# Editing a nanobody against an antibiotic biosynthesis monooxygenase

A histidine amid acidic side chains marked the binding site on the target, an antibiotic biosynthesis monooxygenase from Actinomycetes. Every structure and outcome described here was computed, with no binding experiment behind it.

Target sequence: MILVVFRSRFSEQYDHEYETTEDYLAKKVRAVYGDDLVQVKNYETEDGERLALVWWRDPETLARWRADVEHHNAQQQGKEKWYAFYELTVAEVIRTSSTLEPEAYPAP

Starting nanobody: EVQLVESGGGLVQAGGSLRLFCAASGFIVKYFGLAWLRQAPGKRREWVADIMIGGKTGYADSVKDRFTISRDNAKNTVSLQMNSLKPEDTAIYFCARHRGPGPGLPSDDDNKYDYWGQGTQVTVSS

Computed backbone of the complex, before any changes:
Amino acid sequence: MILVVFRSRFSEQYDHEYETTEDYLAKKVRAVYGDDLVQVKNYETEDGERLALVWWRDPETLARWRADVEHHNAQQQGKEKWYAFYELTVAEVIRTSSTLEPEAYPAP
Amino acid sequence: EVQLVESGGGLVQAGGSLRLFCAASGFIVKYFGLAWLRQAPGKRREWVADIMIGGKTGYADSVKDRFTISRDNAKNTVSLQMNSLKPEDTAIYFCARHRGPGPGLPSDDDNKYDYWGQGTQVTVSS
């Protein structure tokens, strides 16, 4: 199981056009790869730092999704201007320990 | 705790003006988009205006040139100046915070706003 951590902050150049463009990717990942999305969690700090945690069942499916994202981004000039920063970490999950109910956690 | 509290609603005659305020706590308004929406009796909630992180504004066609959204970062508030009010502007007005799109989380009607105020009633009489 792979955990993707996306940490970011939108810049002052963030606008409705970019929001619409990113909505396409957000919808596509659920529609095409949703069976491999074990869990998605999104958090925001009070000063607008965003944290997304995405658990993927299969690293090969994640690789296909990343290729789709890279292809989409190559067609869009100036995408980086909409972030003040972003940081992407891809990690293999070694162990999980939790007090949550099984249905609240990816492997019931 | 994130909270949005609307104020400034009331009864006003057609052609009059009102100013609505949205006081935010638990977050800093300059780092988020915020919007005003309204719901008239028997109708679905509709978007009225928004202000993006960088200060760009947008308006529904029905209120363009009559309403002005603005942000006061020092007071941590967003306001809606409503001029030339019409009876069809009668509704409960809500302040809401944009969530923005994330991985697997589109900013469509179901997911565009993550926090809402309780609403303030605006009634425009003829």

Residues were numbered sequentially along each chain, not by an antibody scheme. Initially, the nanobody's CDR1 loop lay against target E46 to G48, CDR2 met the histidine, target H16, and CDR3 reached across a helix and neighbouring strands. Each design was made from, and compared with, the best so far, called the parent sequence.

## Design 1: G to Y at position 58

Tyrosine at CDR2 position 58 was superior by the score and entered the parent sequence. Glycine had made no lasting contact, whereas the ring packed against target H16, plausibly a favorable aromatic pairing. The pose also shifted, bringing binder W47 onto that histidine and binder H98 to target E19.

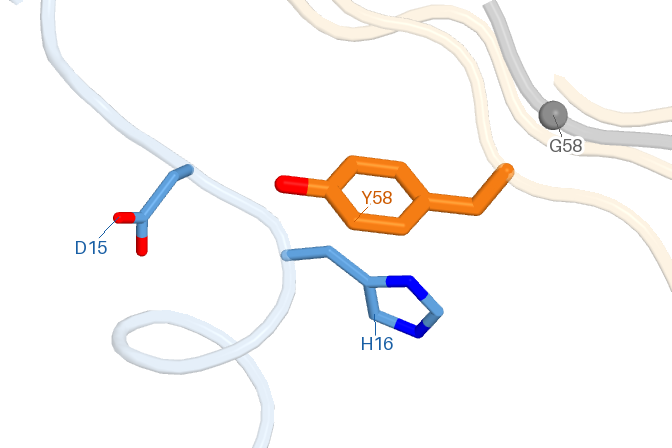
G to Y at position 58, with the old residue gray, the new one orange, and target D15 and H16 blue. Each close-up shows one of several predicted models, with close polar atoms joined by dashes; the text follows the consensus of the predictions, so the two can differ.

## Design 2: P to T at position 103

Threonine at CDR3 position 103 was far inferior by the score. Like proline, it touched target F6 and Y83, and it added a backbone hydrogen bond to target E22. That bond may not have repaid the loss of proline's rigidity.

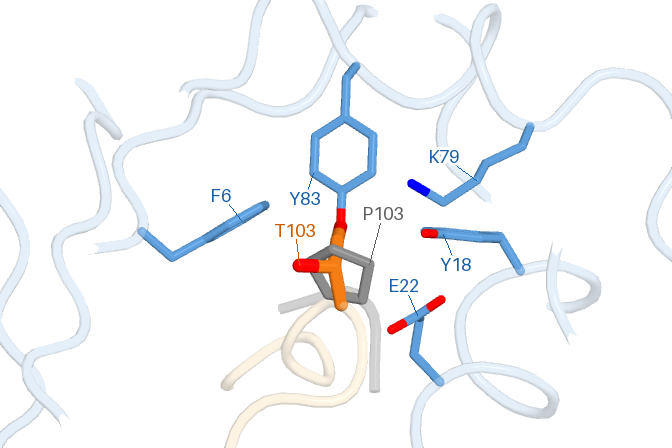
P to T at position 103, near target F6, E22 and Y83.

## Design 3: P to F at position 103

The score rated phenylalanine at this position far inferior. It left target F6 for Y18, T21, A74 and W82, while keeping Y83. Binder R99 lost its backbone hydrogen bond to target R50, suggesting that accommodating the ring disturbed the loop.

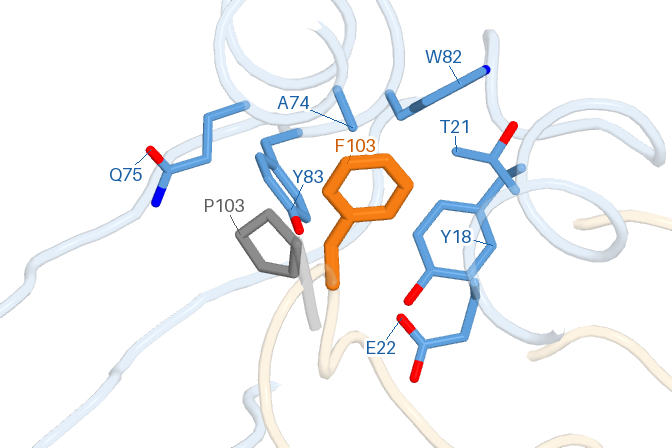
P to F at position 103, near target Y18, W82 and Y83.

## Design 4: P to S at position 103

With serine, the design was inferior by the score, so proline stayed. Serine still touched target F6 and made backbone hydrogen bonds to E22 and Y83. Again, added polar bonds seemed a poor substitute for proline's constrained backbone.

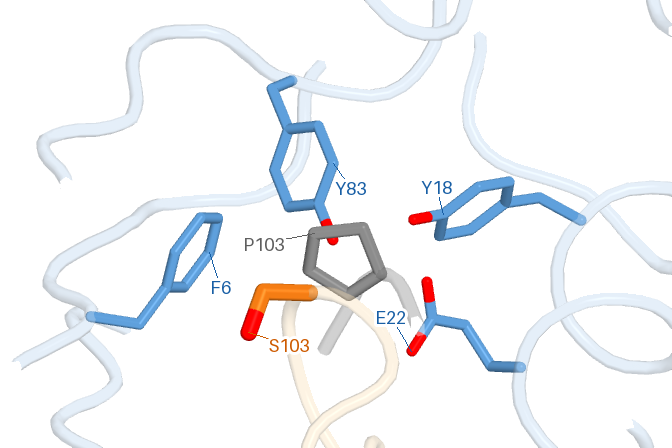
P to S at position 103, near target F6, E22 and Y83.

## Design 5: G to Y at position 54, R to N at 99, G to A at 100

Together, these edits were far inferior by the score. In the parent sequence, G54 had grazed target E12, while R99 and G100 made backbone hydrogen bonds to target R50. The variant could not be placed reliably, so its contacts offered no explanation.

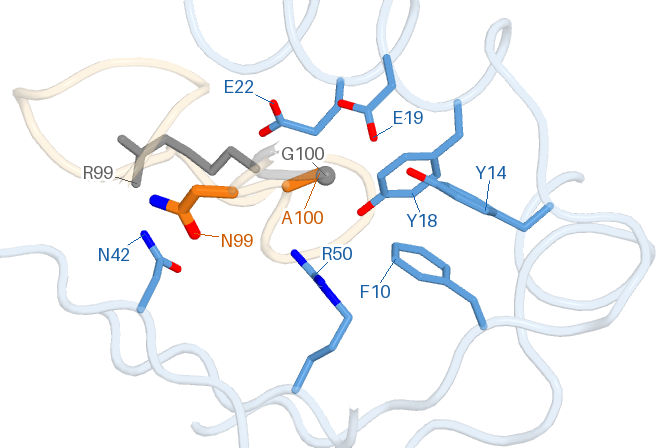
R to N at position 99 and G to A at 100, near target E19, N42 and R50.

## Design 6: L to I at position 105, P to M at 106, D to E at 110

This CDR3 combination proved far inferior by the score. Position 105 moved from target F6 to W65, and position 110 lost its packing against target K27. Proline 106 had covered target V29, L37, V40 and V54, of which methionine kept only V54 while reaching V4, F6 and A52. Leaving that hydrophobic patch may have hurt, but no edit was tested alone.

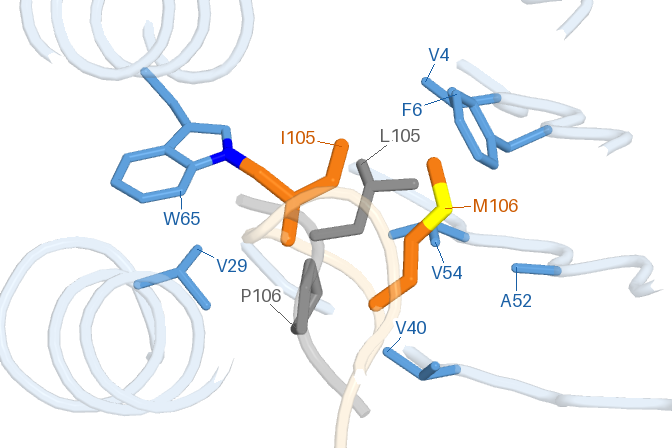
L to I at position 105 and P to M at 106, near target F6, V54 and W65.

## Design 7: G to L at position 100

Leucine at position 100 was about level by the score and was not kept. It preserved the backbone hydrogen bond to target R50 and added packing against F10 and Y14. However, the pose shifted and binder H98 lost its hydrogen bond to target E19, perhaps cancelling the gain.

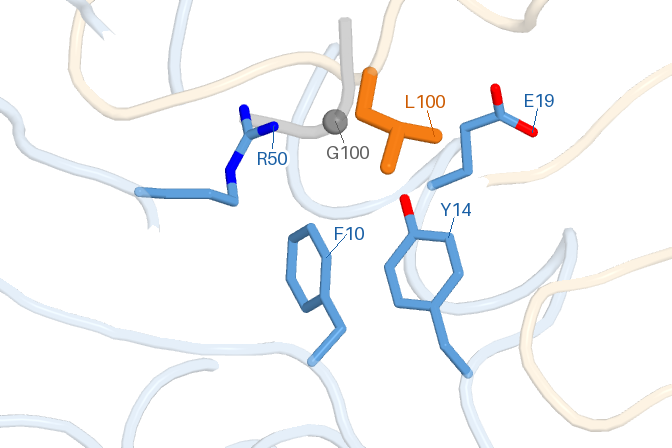
G to L at position 100, near target F10, Y14 and R50.

## Design 8: G to Y at position 54

On its own, tyrosine at position 54 was far inferior by the score. Glycine's faint contact with target E12 gave way to no dependable pose, so this edit could have sufficed to spoil design 5. CDR2 probably needed glycine's small size or backbone freedom here.

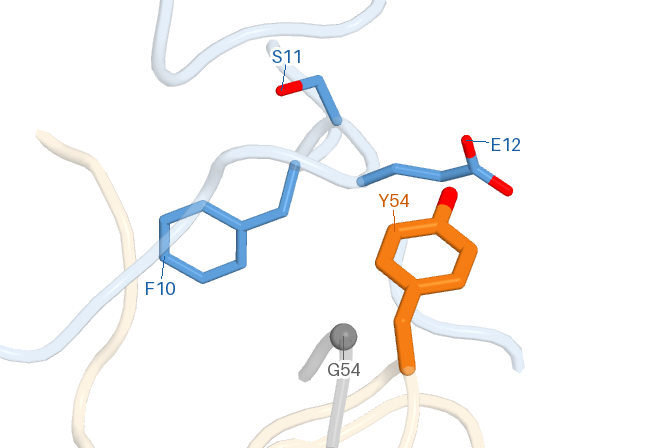
G to Y at position 54, near target F10, S11 and E12.

## Design 9: G to N at position 104

Asparagine at position 104 gave a far inferior score. Glycine's backbone hydrogen bonds to target E22 and W65 disappeared, leaving only a glancing touch on W65. Those bonds may have required a turn that glycine adopts more easily.

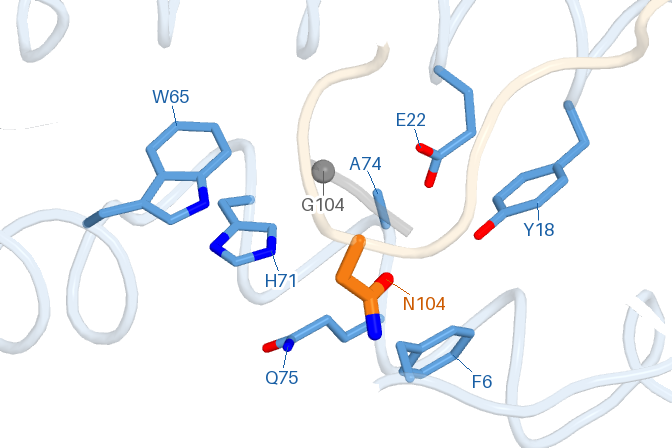
G to N at position 104, near target E22 and W65.

## Design 10: I to R at position 28

By the score, arginine at CDR1 position 28 was far inferior. The main-chain hydrogen bond with target E46 survived, but packing against D47 was lost. Despite these acidic neighbours, arginine formed no salt bridge, so its charge apparently offered little in return.

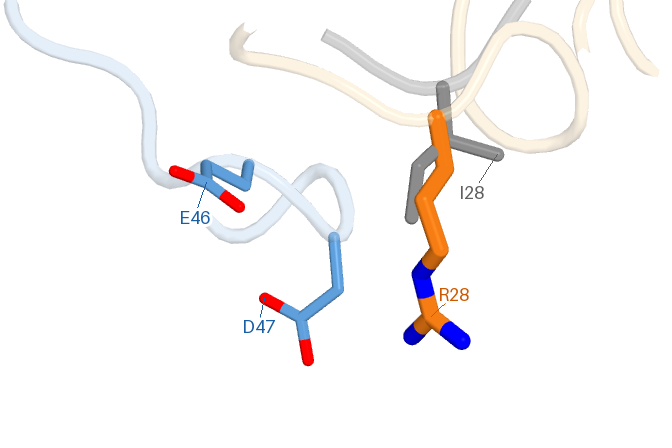
I to R at position 28, near target E46 and D47.

## Design 11: Y to I at position 58, P to L at 101, S to W at 107

The three edits left the design far inferior by the score. Binder I58 still touched target H16, L101 and W107 both reached target E19, and the backbone bond at 107 switched from target R30 to D23. In the shifted pose, binder W47 and D50 lost their hold on target H16, a possible cost that could not be assigned to one edit.

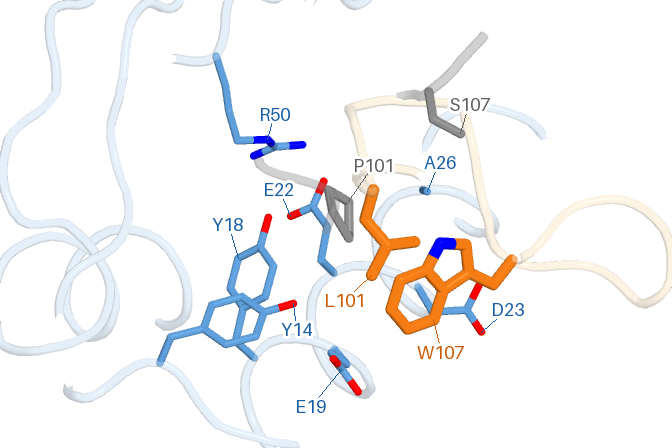
P to L at position 101 and S to W at 107, near target E19, E22 and D23.

## Design 12: M to D at position 52

Aspartate at CDR2 position 52 was far inferior by the score. Methionine had nestled against target Y14, D15, H16 and E19, whereas the variant yielded no trustworthy complex. A short, negative side chain probably both lost that packing and repelled the nearby acids.

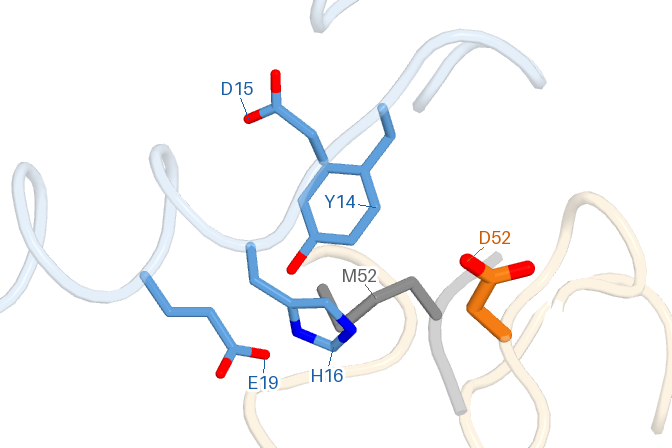
M to D at position 52, near target Y14, D15, H16 and E19.

## Design 13: R to Y at position 99

Tyrosine at position 99 scored as far inferior. It exchanged the backbone hydrogen bond to target R50 for a hydrogen bond to N42. Binder P103 and G104 also lost contacts, suggesting a disturbance further along CDR3.

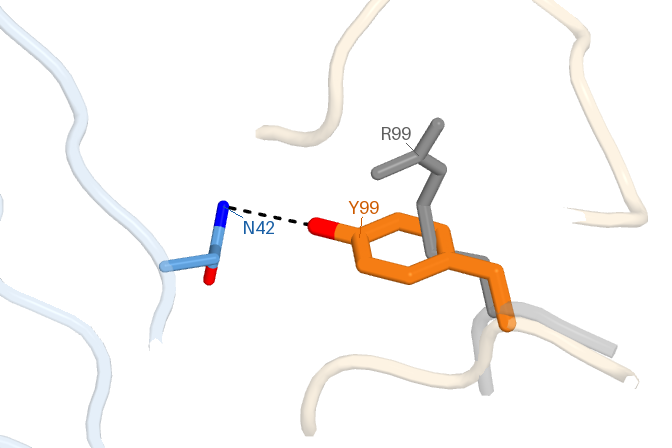
R to Y at position 99, near target N42.

## Design 14: G to A at position 33, P to F at 103, L to Q at 105

This combination was superior by the score and became the parent sequence. The pose shifted, and position 103 left target F6 and Y83 for V29, L37, V40, V54, W56 and W65, a hydrophobic patch well suited to phenylalanine. It also made a backbone hydrogen bond to target N42.

Binder Q105 only brushed target A26 and N42, whereas leucine had packed against target F6. Position 33 made no stable contact before or after. Because F103 alone had been far inferior, any benefit from it apparently depended on one or both accompanying edits.

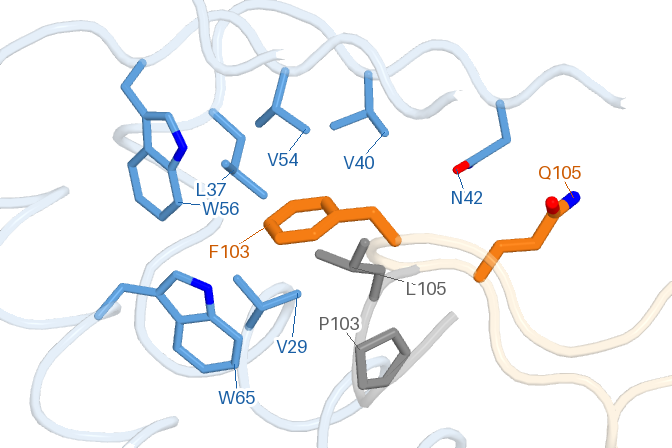
P to F at position 103 and L to Q at 105, with the old binder overlaid on the new pose, near target V29, L37, V40 and W65.

## Design 15: F to K at position 27, G to H at 54, S to E at 107

These edits were jointly far inferior by the score, and no reliable pose emerged. Previously, binder F27 had rested on target E46, G54 had skimmed target E12, and S107 had made a backbone hydrogen bond to target D23. Design 8 made bulk at position 54 a suspect, though histidine was not tested alone.

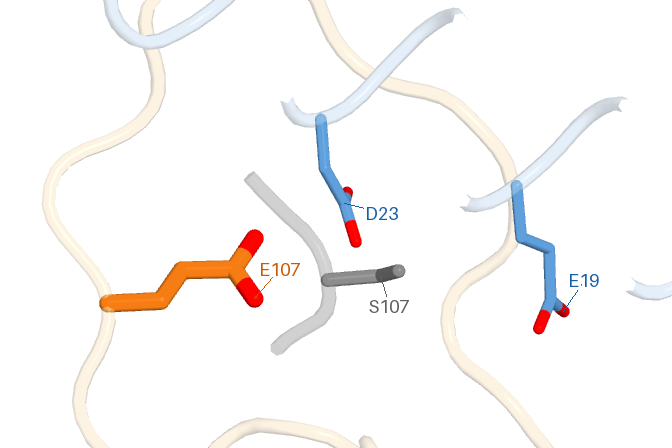
S to E at position 107, with the variant overlaid on the earlier pose, near target E19 and D23.

## Design 16: Y to R at position 31

Arginine at CDR1 position 31 left the score essentially unchanged and was not retained. It kept tyrosine's packing against target R9 and D47, lost G48, and placed a positive charge near R9. This position seemed fairly tolerant.

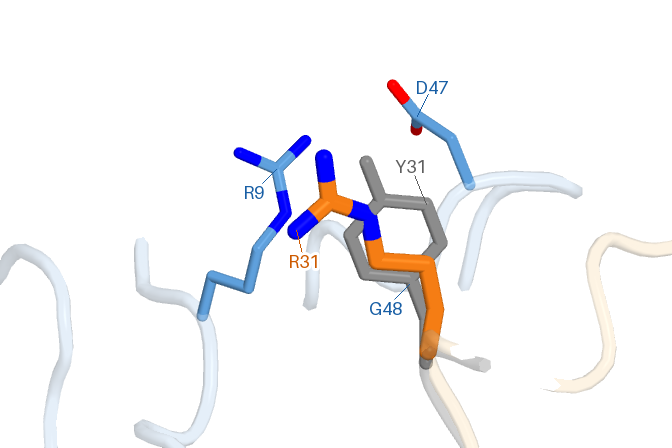
Y to R at position 31, near target R9, D47 and G48.

## Design 17: G to M at position 102

The score found methionine at position 102 superior, and it joined the parent sequence. Glycine had scarcely reached target A26, N42 and R50, whereas methionine packed against N42. Filling that space apparently outweighed losing the backbone bond between binder R99 and target R50.

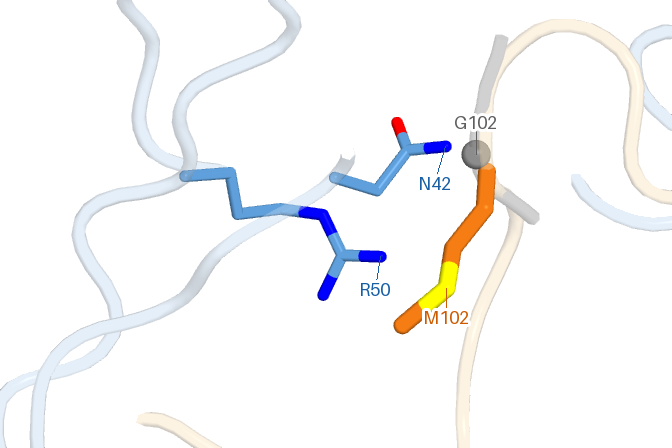
G to M at position 102, near target N42 and R50.

## Design 18: D to N at position 50, Y to F at 58, G to A at 104

These edits were inferior by the score and were dropped. Each position lost a hydrogen bond: 50 to target H16, 58 to target D15, and 104 to target R30. Binder F58 still packed against the histidine, while A104 made only light contacts. The missing bonds plausibly explained the decline, but their shares could not be separated.

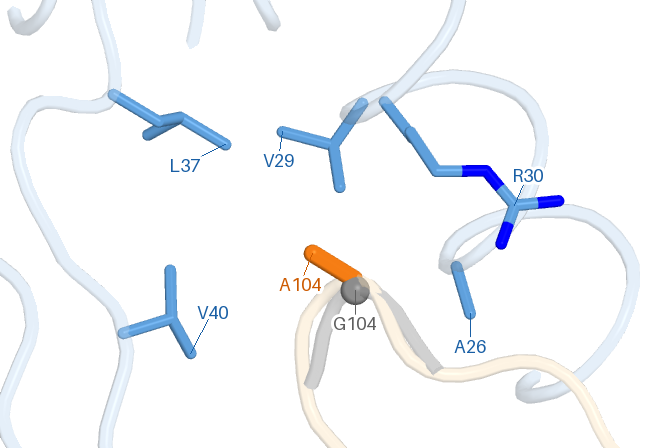
G to A at position 104, near target A26, V29 and R30.

## The resulting nanobody

Design 17 was the best overall, far superior to the start by the score and with a confidently predicted interface. It carried G to A at position 33, G to Y at 58, G to M at 102, P to F at 103 and L to Q at 105.

Final sequence: EVQLVESGGGLVQAGGSLRLFCAASGFIVKYFALAWLRQAPGKRREWVADIMIGGKTYYADSVKDRFTISRDNAKNTVSLQMNSLKPEDTAIYFCARHRGPMFGQPSDDDNKYDYWGQGTQVTVSS

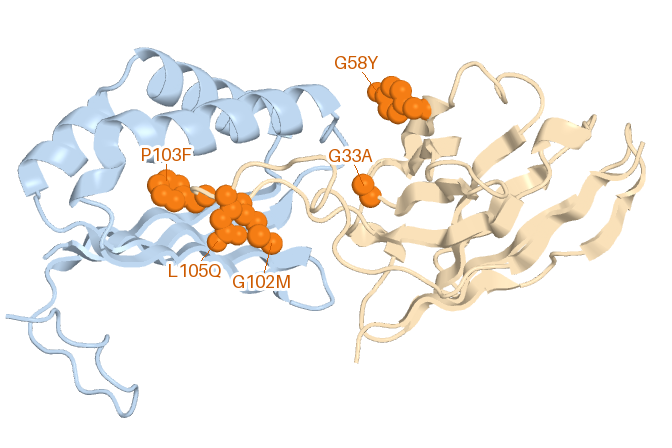
The final complex, with the target pale blue, the binder pale orange and the changed side chains as orange spheres.

## What this target wanted from a binder

Around target H16, the predictions favored a hydrogen-bonding aspartate at binder position 50, a nonpolar methionine at 52 and a tyrosine at 58, which offered both a ring and a hydroxyl. In CDR1, hydrophobic F27 and I28 lay against target E46 and D47. Binder K56 and R97 supplied salt bridges to target D15 and E44.

In CDR3, the predictions favored a long, flexible side chain at 102 against target N42 and an aromatic ring at 103 on the hydrophobic patch. That ring succeeded only in the company of binder A33 and Q105, and proline was preferred when position 103 alone was edited.

The predictions argued against bulk at binder position 54, replacing glycine at 104, an acid at 52, arginine at 28 and tyrosine at 99. Extra contacts did not by themselves improve predicted binding, and each had to be weighed against what the rest of the interface lost.